Scientist: The site has a methionine on a helix, with acidic residues close by. What are we looking at?

Colleague: A bacterial acyl carrier protein, facing a nanobody. Every structure and outcome here is computed, and none has experimental support.

Scientist: The target sequence is MKNYICEIFAHNVGLSPSEIFENDLTLSEIIAHSDNLHNSIDLMEVFAKTANIIEKEYGVNVRLPAFSLDTPISKVLEVFLLETQKV

The starting nanobody is QVQLQESGGGLVQPGGSLRLSCAASGRLSGRLLGSWFRQAPGKEREFVAVALLGNDMAFYADSVQGRFTVSRDDAKNTVYLQMNSLKPEDTAVYYCAIRVIRDDGTSYDYWGQGTQVTVSS

A model of the two together, with the target as the first chain:
């Protein structure tokens, strides 16, 4: 589960999983490092697309809280994983 | 043709509150991201907040985190920005933008004309 979510997210932002998760980049750092993302709206679009894939494949609803842009990706991933574990 | 109209701006004292609204003049269909930007005189336009309509998910600029809240009314395709604990540095023209994500994965942005917010004692 975790590795799959990480790979989907990394693909959508156009960075390797190691660049994002081994360095525990913040959301603002992800925007800055990505050639695909130019602003926070692009990043929100990635989260919307990632949630949609997970919802379809696991039959769940992914509802995420608000995050500040200085939030490390590890915190965001933790919330995603919790949402996918609901029955 | 869709047009966005901001409202709710004005003059307010430091520590005060305002609620901005952004209403579409036509119908928007698809997955919608509602966002707010602002521009003070002599400065570049800066991001304030973005929300995924139909979800609680939102991102905020650090300078407004905890003071501003984005909300929405999906039935009206309307986005709101609740601004609390306003400071003089929040003085700017505030712009609404809505991104429509189409079924084929492409997206298109609509922009409003802006509403002035002035925080002054």
């Amino acid at each position: 589960m975790k590795n799959y979510i990480c790979e989907i997210f990394a693909h959508n932002v156009g960075l390797s999983p190691s660049e994002i998760f081994e360095n525990d980049l913040t959301l603002s750092e992800i925007i800055a490092h990505s050639d695909n993302l130019h602003n926070s709206i692009d990043l929100m679009e990635v989260f919307a697309k990632t949630a949609n894939i997970i919802e379809k494949e696991y039959g769940v609803n992914v509802r995420l809280p608000a995050f500040s842009l200085d939030t490390p990706i590890s915190k965001v991933l933790e919330v995603f994983l919790l949402e996918t574990q609901k029955v | 043709q869709v047009q966005l109209q901001e409202s709710g701006g004005g003059l307010v004292q430091p520590g005060g509150s305002l609620r901005l609204s952004c209403a579409a003049s036509g119908r928007l269909s698809g997955r919608l991201l509602g966002s707010w930007f602002r521009q003070a005189p002599g400065k570049e336009r800066e991001f304030v907040a973005v929300a995924l309509l139909g979800n609680d998910m939102a991102f905020y600029a650090d300078s407004v985190q905890g003071r501003f809240t984005v909300s929405r009314d999906d039935a009206k395709n309307t986005v709101y920005l609740q601004m609390n604990s306003l400071k003089p540095e929040d003085t700017a023209v505030y712009y609404c933008a809505i991104r429509v994500i189409r079924d084929d994965g492409t997206s298109y942005d609509y922009w409003g004309q802006g509403t002035q917010v002035t925080v002054s004692s």

Numbering runs sequentially along each chain, so that methionine is the target's M44. The first step is L to V at position 33, in the binder's CDR1.

Colleague: L33 rests against the target's M44 and E45. The calculation has no preference, so the starting design remains the current lead. The shorter valine keeps M44 but loses E45, apparently at little cost.

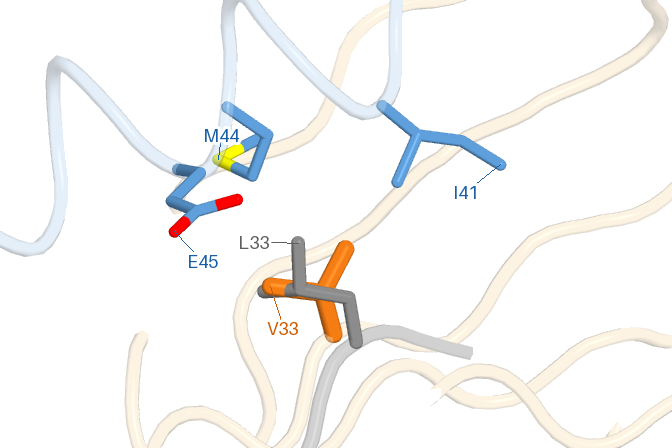
L to V at position 33 near target I41, M44 and E45, with the old side chain gray, the new one orange and target residues blue. Only one of the repeated predictions is pictured each time, with dashes for its possible hydrogen bonds; some don't hold up in repeat predictions, and the text doesn't count them.

Scientist: What about V to K at position 50, in CDR2?

Colleague: V50 sits against the target's I41 and M44. Lysine is strongly disfavored by the calculation, with no reliable binding pose. A long, charged side chain probably cannot settle on that nonpolar patch.

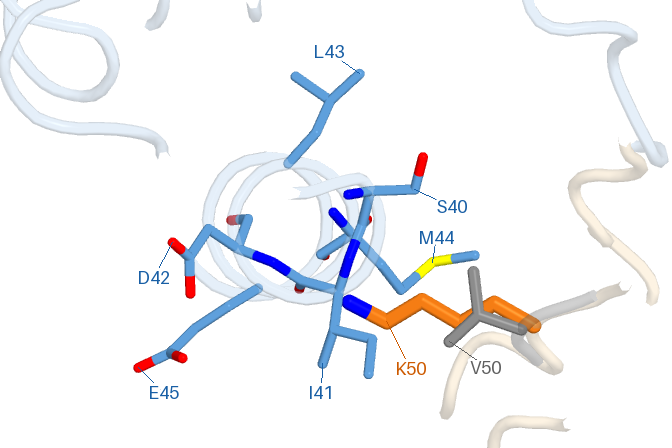
V to K at position 50, overlaid on the earlier design's pose, with target S40 through E45.

Scientist: And F to D at position 59?

Colleague: This CDR2 ring contacts the target's L27, L43, M44, F47 and L69. The mutation comes out level in silico. Aspartate hydrogen-bonds to target S40, and binder R31 to target N52, which may offset the lost hydrophobic contact.

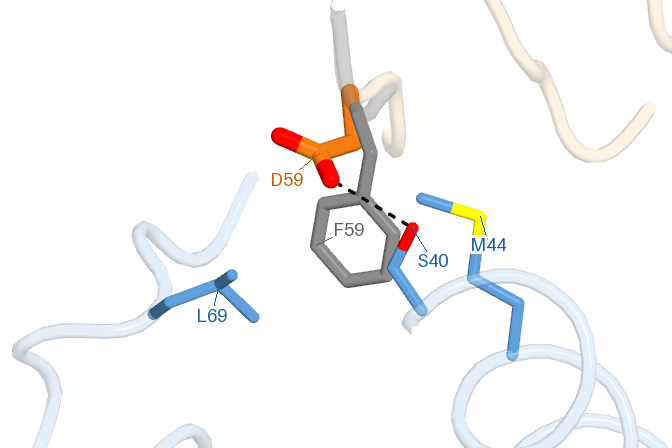
F to D at position 59, with the old binder overlaid on the new pose, near target S40, M44 and L69.

Scientist: How does A to W at position 51 fare?

Colleague: The binder's A51, in CDR2, only grazes target M44. Tryptophan underperforms in silico. It too only grazes M44, so the contacts offer no explanation; its bulk may disturb the nanobody itself.

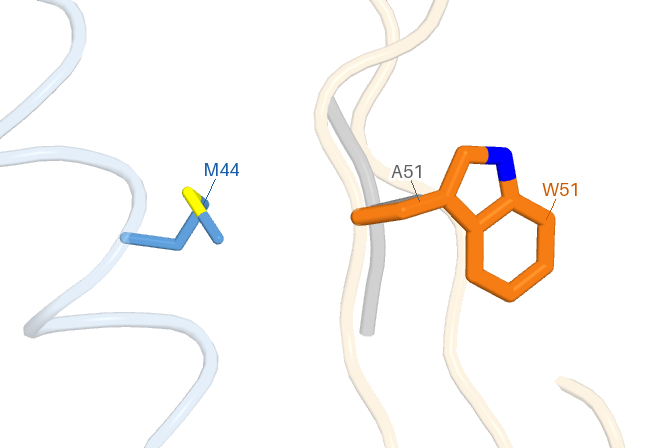
A to W at position 51, beside target M44.

Scientist: Take R to T at position 31 with A to F at position 58.

Colleague: R31 in CDR1 brushes the target's A48 and N52, and A58 in CDR2 brushes its M44, A66 and F67. The pair is neither favored nor disfavored. T31 stays peripheral, while F58 meets A66 and makes a backbone hydrogen bond with F67. Binder N55 loses its bond to target L64, so the changes may cancel.

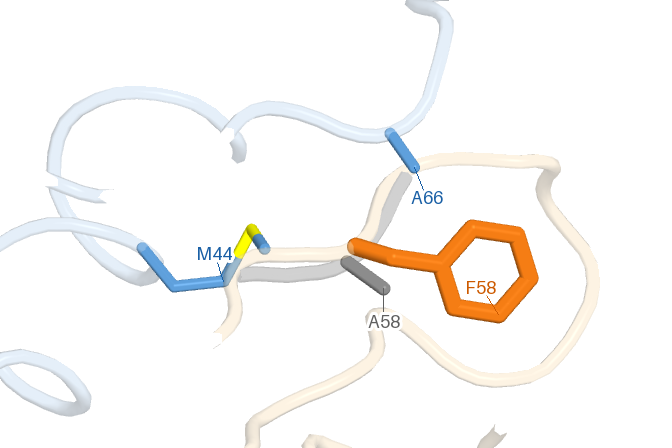
A to F at position 58, near target M44 and A66.

Scientist: What of L to A at position 52 with G to W at position 54?

Colleague: Both are in CDR2, where L52 covers the target's M44 and A48 and G54 skims its R63. The result is a tie in silico. Alanine hardly reaches M44, but tryptophan picks up A48, perhaps compensating.

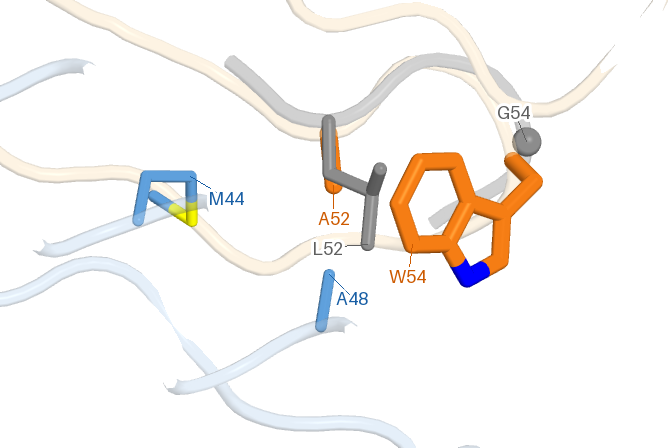
L to A at position 52 and G to W at position 54, with target M44 and A48.

Scientist: And L to T at position 52 alone?

Colleague: That replaces the same leucine over M44 and A48, and the calculation is indifferent. Threonine keeps only M44, while binder N55 trades its bond to target L64 for one to E55. A large hydrophobic residue seems optional at 52.

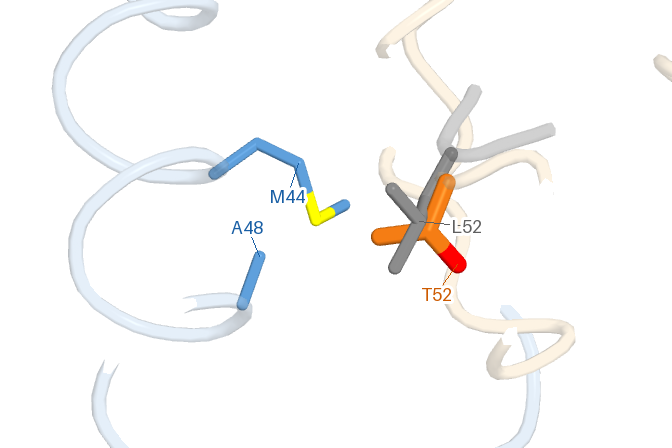
L to T at position 52, with target M44 and A48.

Scientist: Next is V to I at position 50 with M to S at position 57.

Colleague: V50 touches the target's I41 and M44. M57, in CDR2, lies against its M44, F47 and L64, with a backbone bond to L64. The pair underperforms badly in silico and yields no dependable pose. Isoleucine may crowd the interface, or serine may leave a hydrophobic gap; this step cannot separate them.

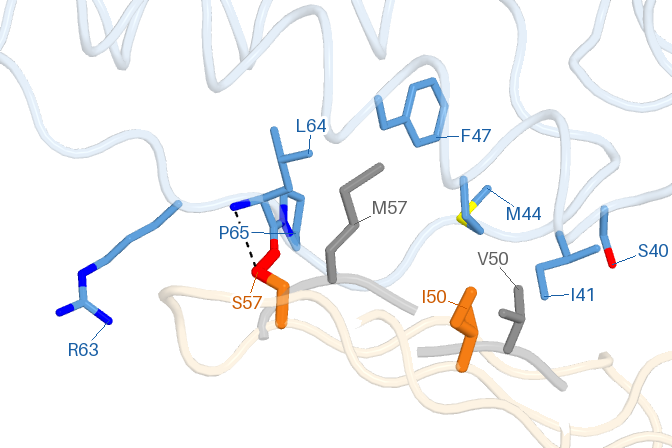
V to I at position 50 and M to S at position 57, with target I41, M44, F47 and L64.

Scientist: In CDR3, what does S to R at position 107 do?

Colleague: S107 has only slight contact with target E45. Arginine performs about equally in silico, despite forming a salt bridge with E45. Binder R99 already pairs with that glutamate, so another charge may add little.

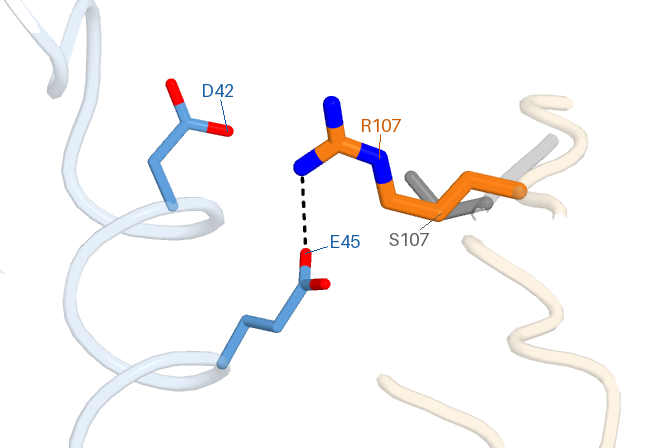
S to R at position 107, near target D42 and E45.

Scientist: Then R to N at position 99 with S to A at position 107?

Colleague: R99, also in CDR3, forms salt bridges with the target's D42 and E45, and S107 grazes E45. Neither version is favored. N99 just brushes target I41 and A107 has no lasting contact. The bridges appear dispensable, perhaps because water competes for those charges.

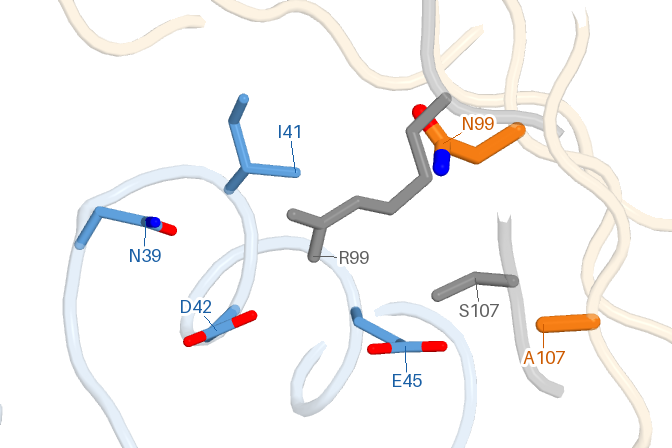
R to N at position 99 and S to A at position 107, near target I41, D42 and E45.

Scientist: How about L to I at position 33 with L to N at position 52?

Colleague: Both leucines touch target M44, with L33 also on E45 and L52 on A48. This pair is favored by the calculation and becomes the current lead. I33 keeps both partners, and binder N52 keeps M44. Binder A58 now meets target A66, and binder Y60 forms a backbone bond with target F67. Those contacts also arise in tied variants, so the cause is uncertain, and neither mutation earns sole credit.

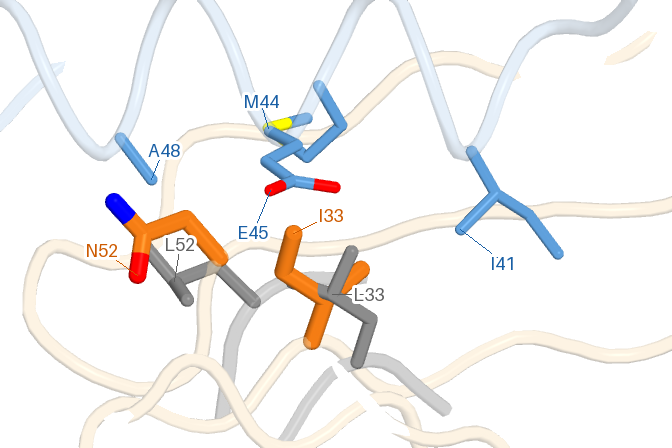
L to I at position 33 and L to N at position 52, with target M44, E45 and A48.

Scientist: From there, S to I at position 35 with I to N at position 101?

Colleague: S35 in CDR1 touches target I41, and I101 in CDR3 lies along target E45. The calculation heavily disfavors the pair and finds no trustworthy pose. Added bulk at 35 or lost nonpolar surface at 101 could be responsible.

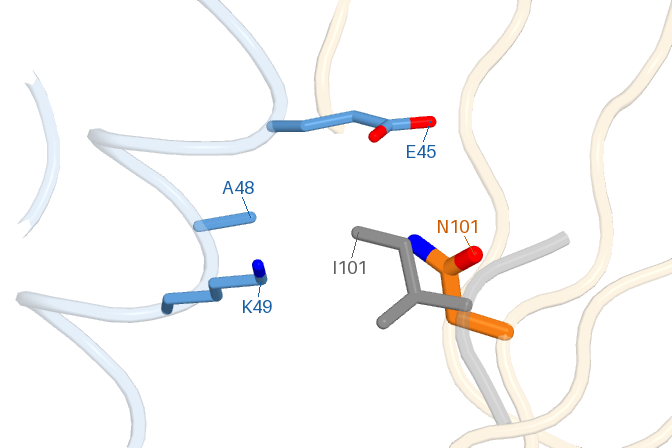
I to N at position 101, near target E45, A48 and K49.

Scientist: What about V to A at position 50 with D to N at position 56?

Colleague: V50 now contacts the target's S40, I41 and M44, and D56 in CDR2 forms a salt bridge with its R63. The variant matches the current lead in silico. Both new residues make only faint contact, but binder I33 reaches I41, possibly covering for the smaller alanine.

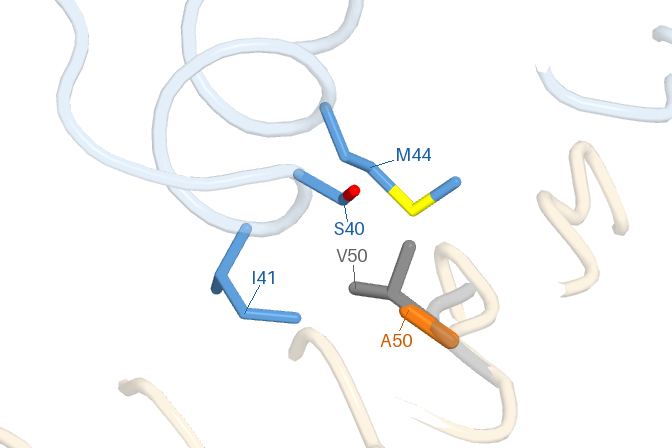
V to A at position 50, with target S40, I41 and M44.

Scientist: And N to F at position 55?

Colleague: N55, in CDR2, hydrogen-bonds to the target's backbone at V62 and L64. Phenylalanine is disfavored by the calculation. It lies against the target's A48 and A51 instead, and binder G105 loses a bond to target K49. Exposed loop backbone probably suits a small polar partner better.

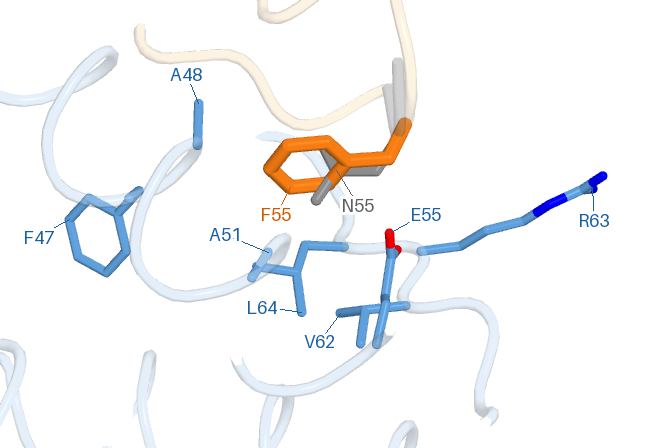
N to F at position 55, with target A48, A51, V62 and L64.

Scientist: Consider M to L at position 57 with R to Y at position 102.

Colleague: M57 nestles among the target's M44, F47, L64 and F67, while R102 in CDR3 has no stable target contact. Together the mutations underperform in silico. Leucine keeps those neighbors and tyrosine stays clear of the target. Leucine's branched shape may fit less well, but an indirect effect from 102 is possible.

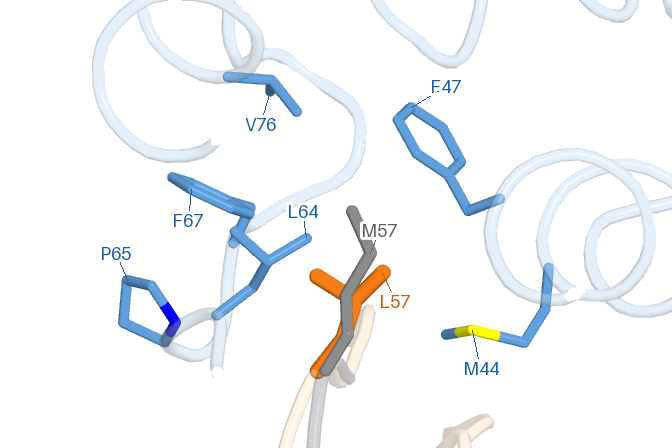
M to L at position 57, with target M44, F47, L64 and F67.

Scientist: What does L to T at position 32 bring?

Colleague: L32, in CDR1, makes no persistent contact with the target. Threonine outperforms it in silico and is carried into the current lead. It makes none either, and binder N55 loses its bond to target V62, so the contacts do not explain the gain.

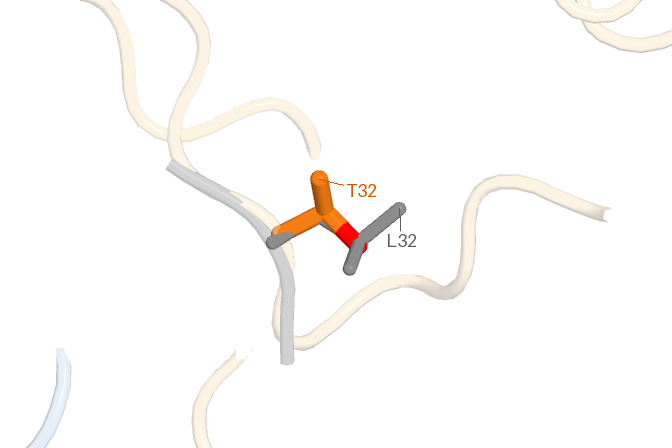
L to T at position 32, with no target residue close enough to draw.

Scientist: And next door, I to T at position 33?

Colleague: I33 leans on the target's M44 and E45. Threonine underperforms by a wide margin. It keeps only M44, and binder N55 loses its backbone bond with target L64. Similarly sized valine also lost E45 yet tied, albeit in the starting design, so a polar hydroxyl beside M44 is the likelier problem.

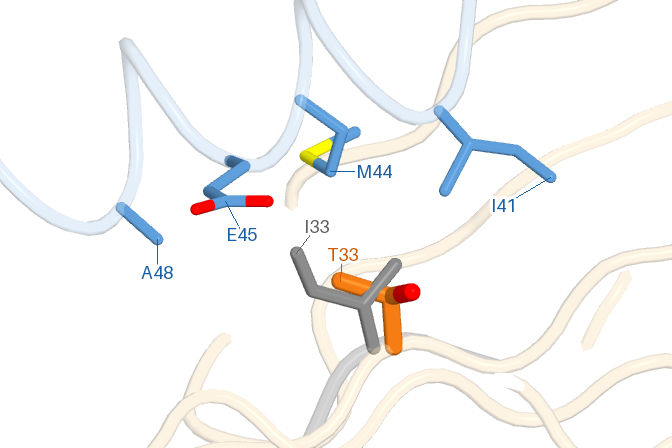
I to T at position 33, with target I41, M44, E45 and A48.

Scientist: How does M to F at position 57 compare?

Colleague: The methionine contacts the target's M44, F47, L64 and F67 and bonds to the L64 backbone. Phenylalanine is disfavored. It keeps the neighbors but loses that bond, and binder F59 loses target F67. A flexible, unbranched chain may fit this pocket best, consistent with the serine and leucine variants.

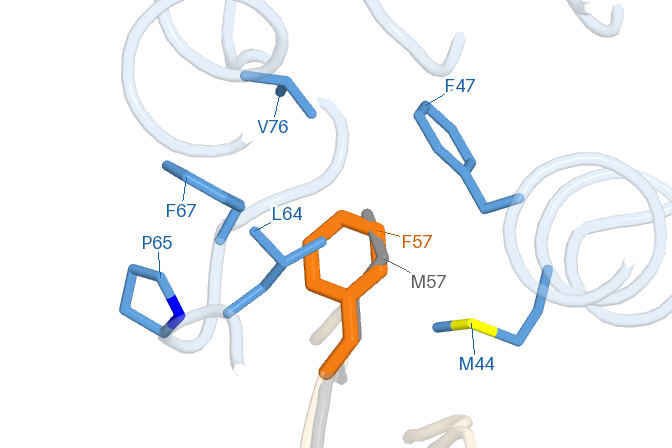
M to F at position 57, with target M44, F47, L64 and F67.

Scientist: What about G to A at position 34?

Colleague: This CDR1 glycine has no steady partner on the target. Alanine is favored by the calculation and joins the current lead. It has no partner either, but the binder's framework F47 gains target I41, and binder N55 settles against target L64 as M57 loses its backbone bond there. The methyl group may steady the nanobody's backbone.

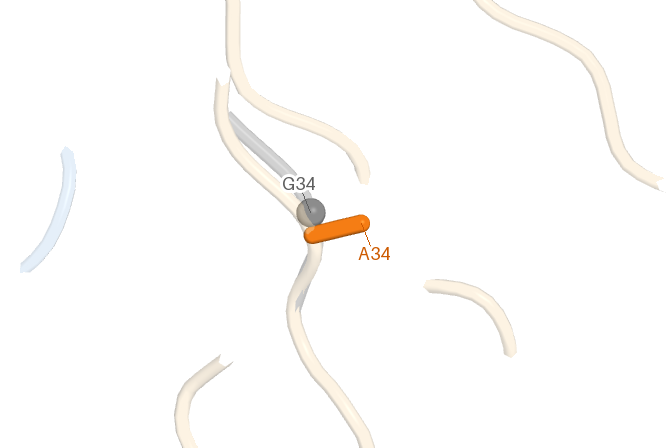
G to A at position 34, with no target residue close enough to draw.

Scientist: Which design comes out best overall?

Colleague: That one, carrying T32, I33, A34 and N52. It far outperforms the start in silico, with a confidently predicted interface. Its sequence is QVQLQESGGGLVQPGGSLRLSCAASGRLSGRTIASWFRQAPGKEREFVAVANLGNDMAFYADSVQGRFTVSRDDAKNTVYLQMNSLKPEDTAVYYCAIRVIRDDGTSYDYWGQGTQVTVSS

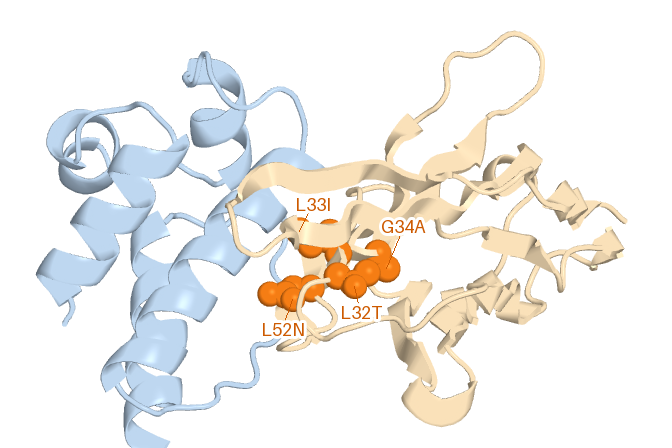
The final complex, target pale blue and binder pale orange, with side chains that differ from the start as orange spheres.

Scientist: So what does this target want from a binder?

Colleague: The predictions favor nonpolar cover over the target's I41 and M44, with isoleucine at binder position 33 and a small hydrophobic residue at 50, alongside framework F37 and F47. They favor methionine at 57 for the pocket by target F47, L64 and F67, and asparagine at 55 against the loop backbone. Behind the interface, they prefer threonine at 32 and alanine at 34.

Position 52 accepts small polar residues. Binder F59 and the salt bridges from D56 and R99 look replaceable despite their contacts. The calculation disfavors lysine at 50, threonine at 33, and aromatic rings at 51, 55 and 57. Binder S35 and I101 are safest left alone, though the evidence against changing them comes only from the pair.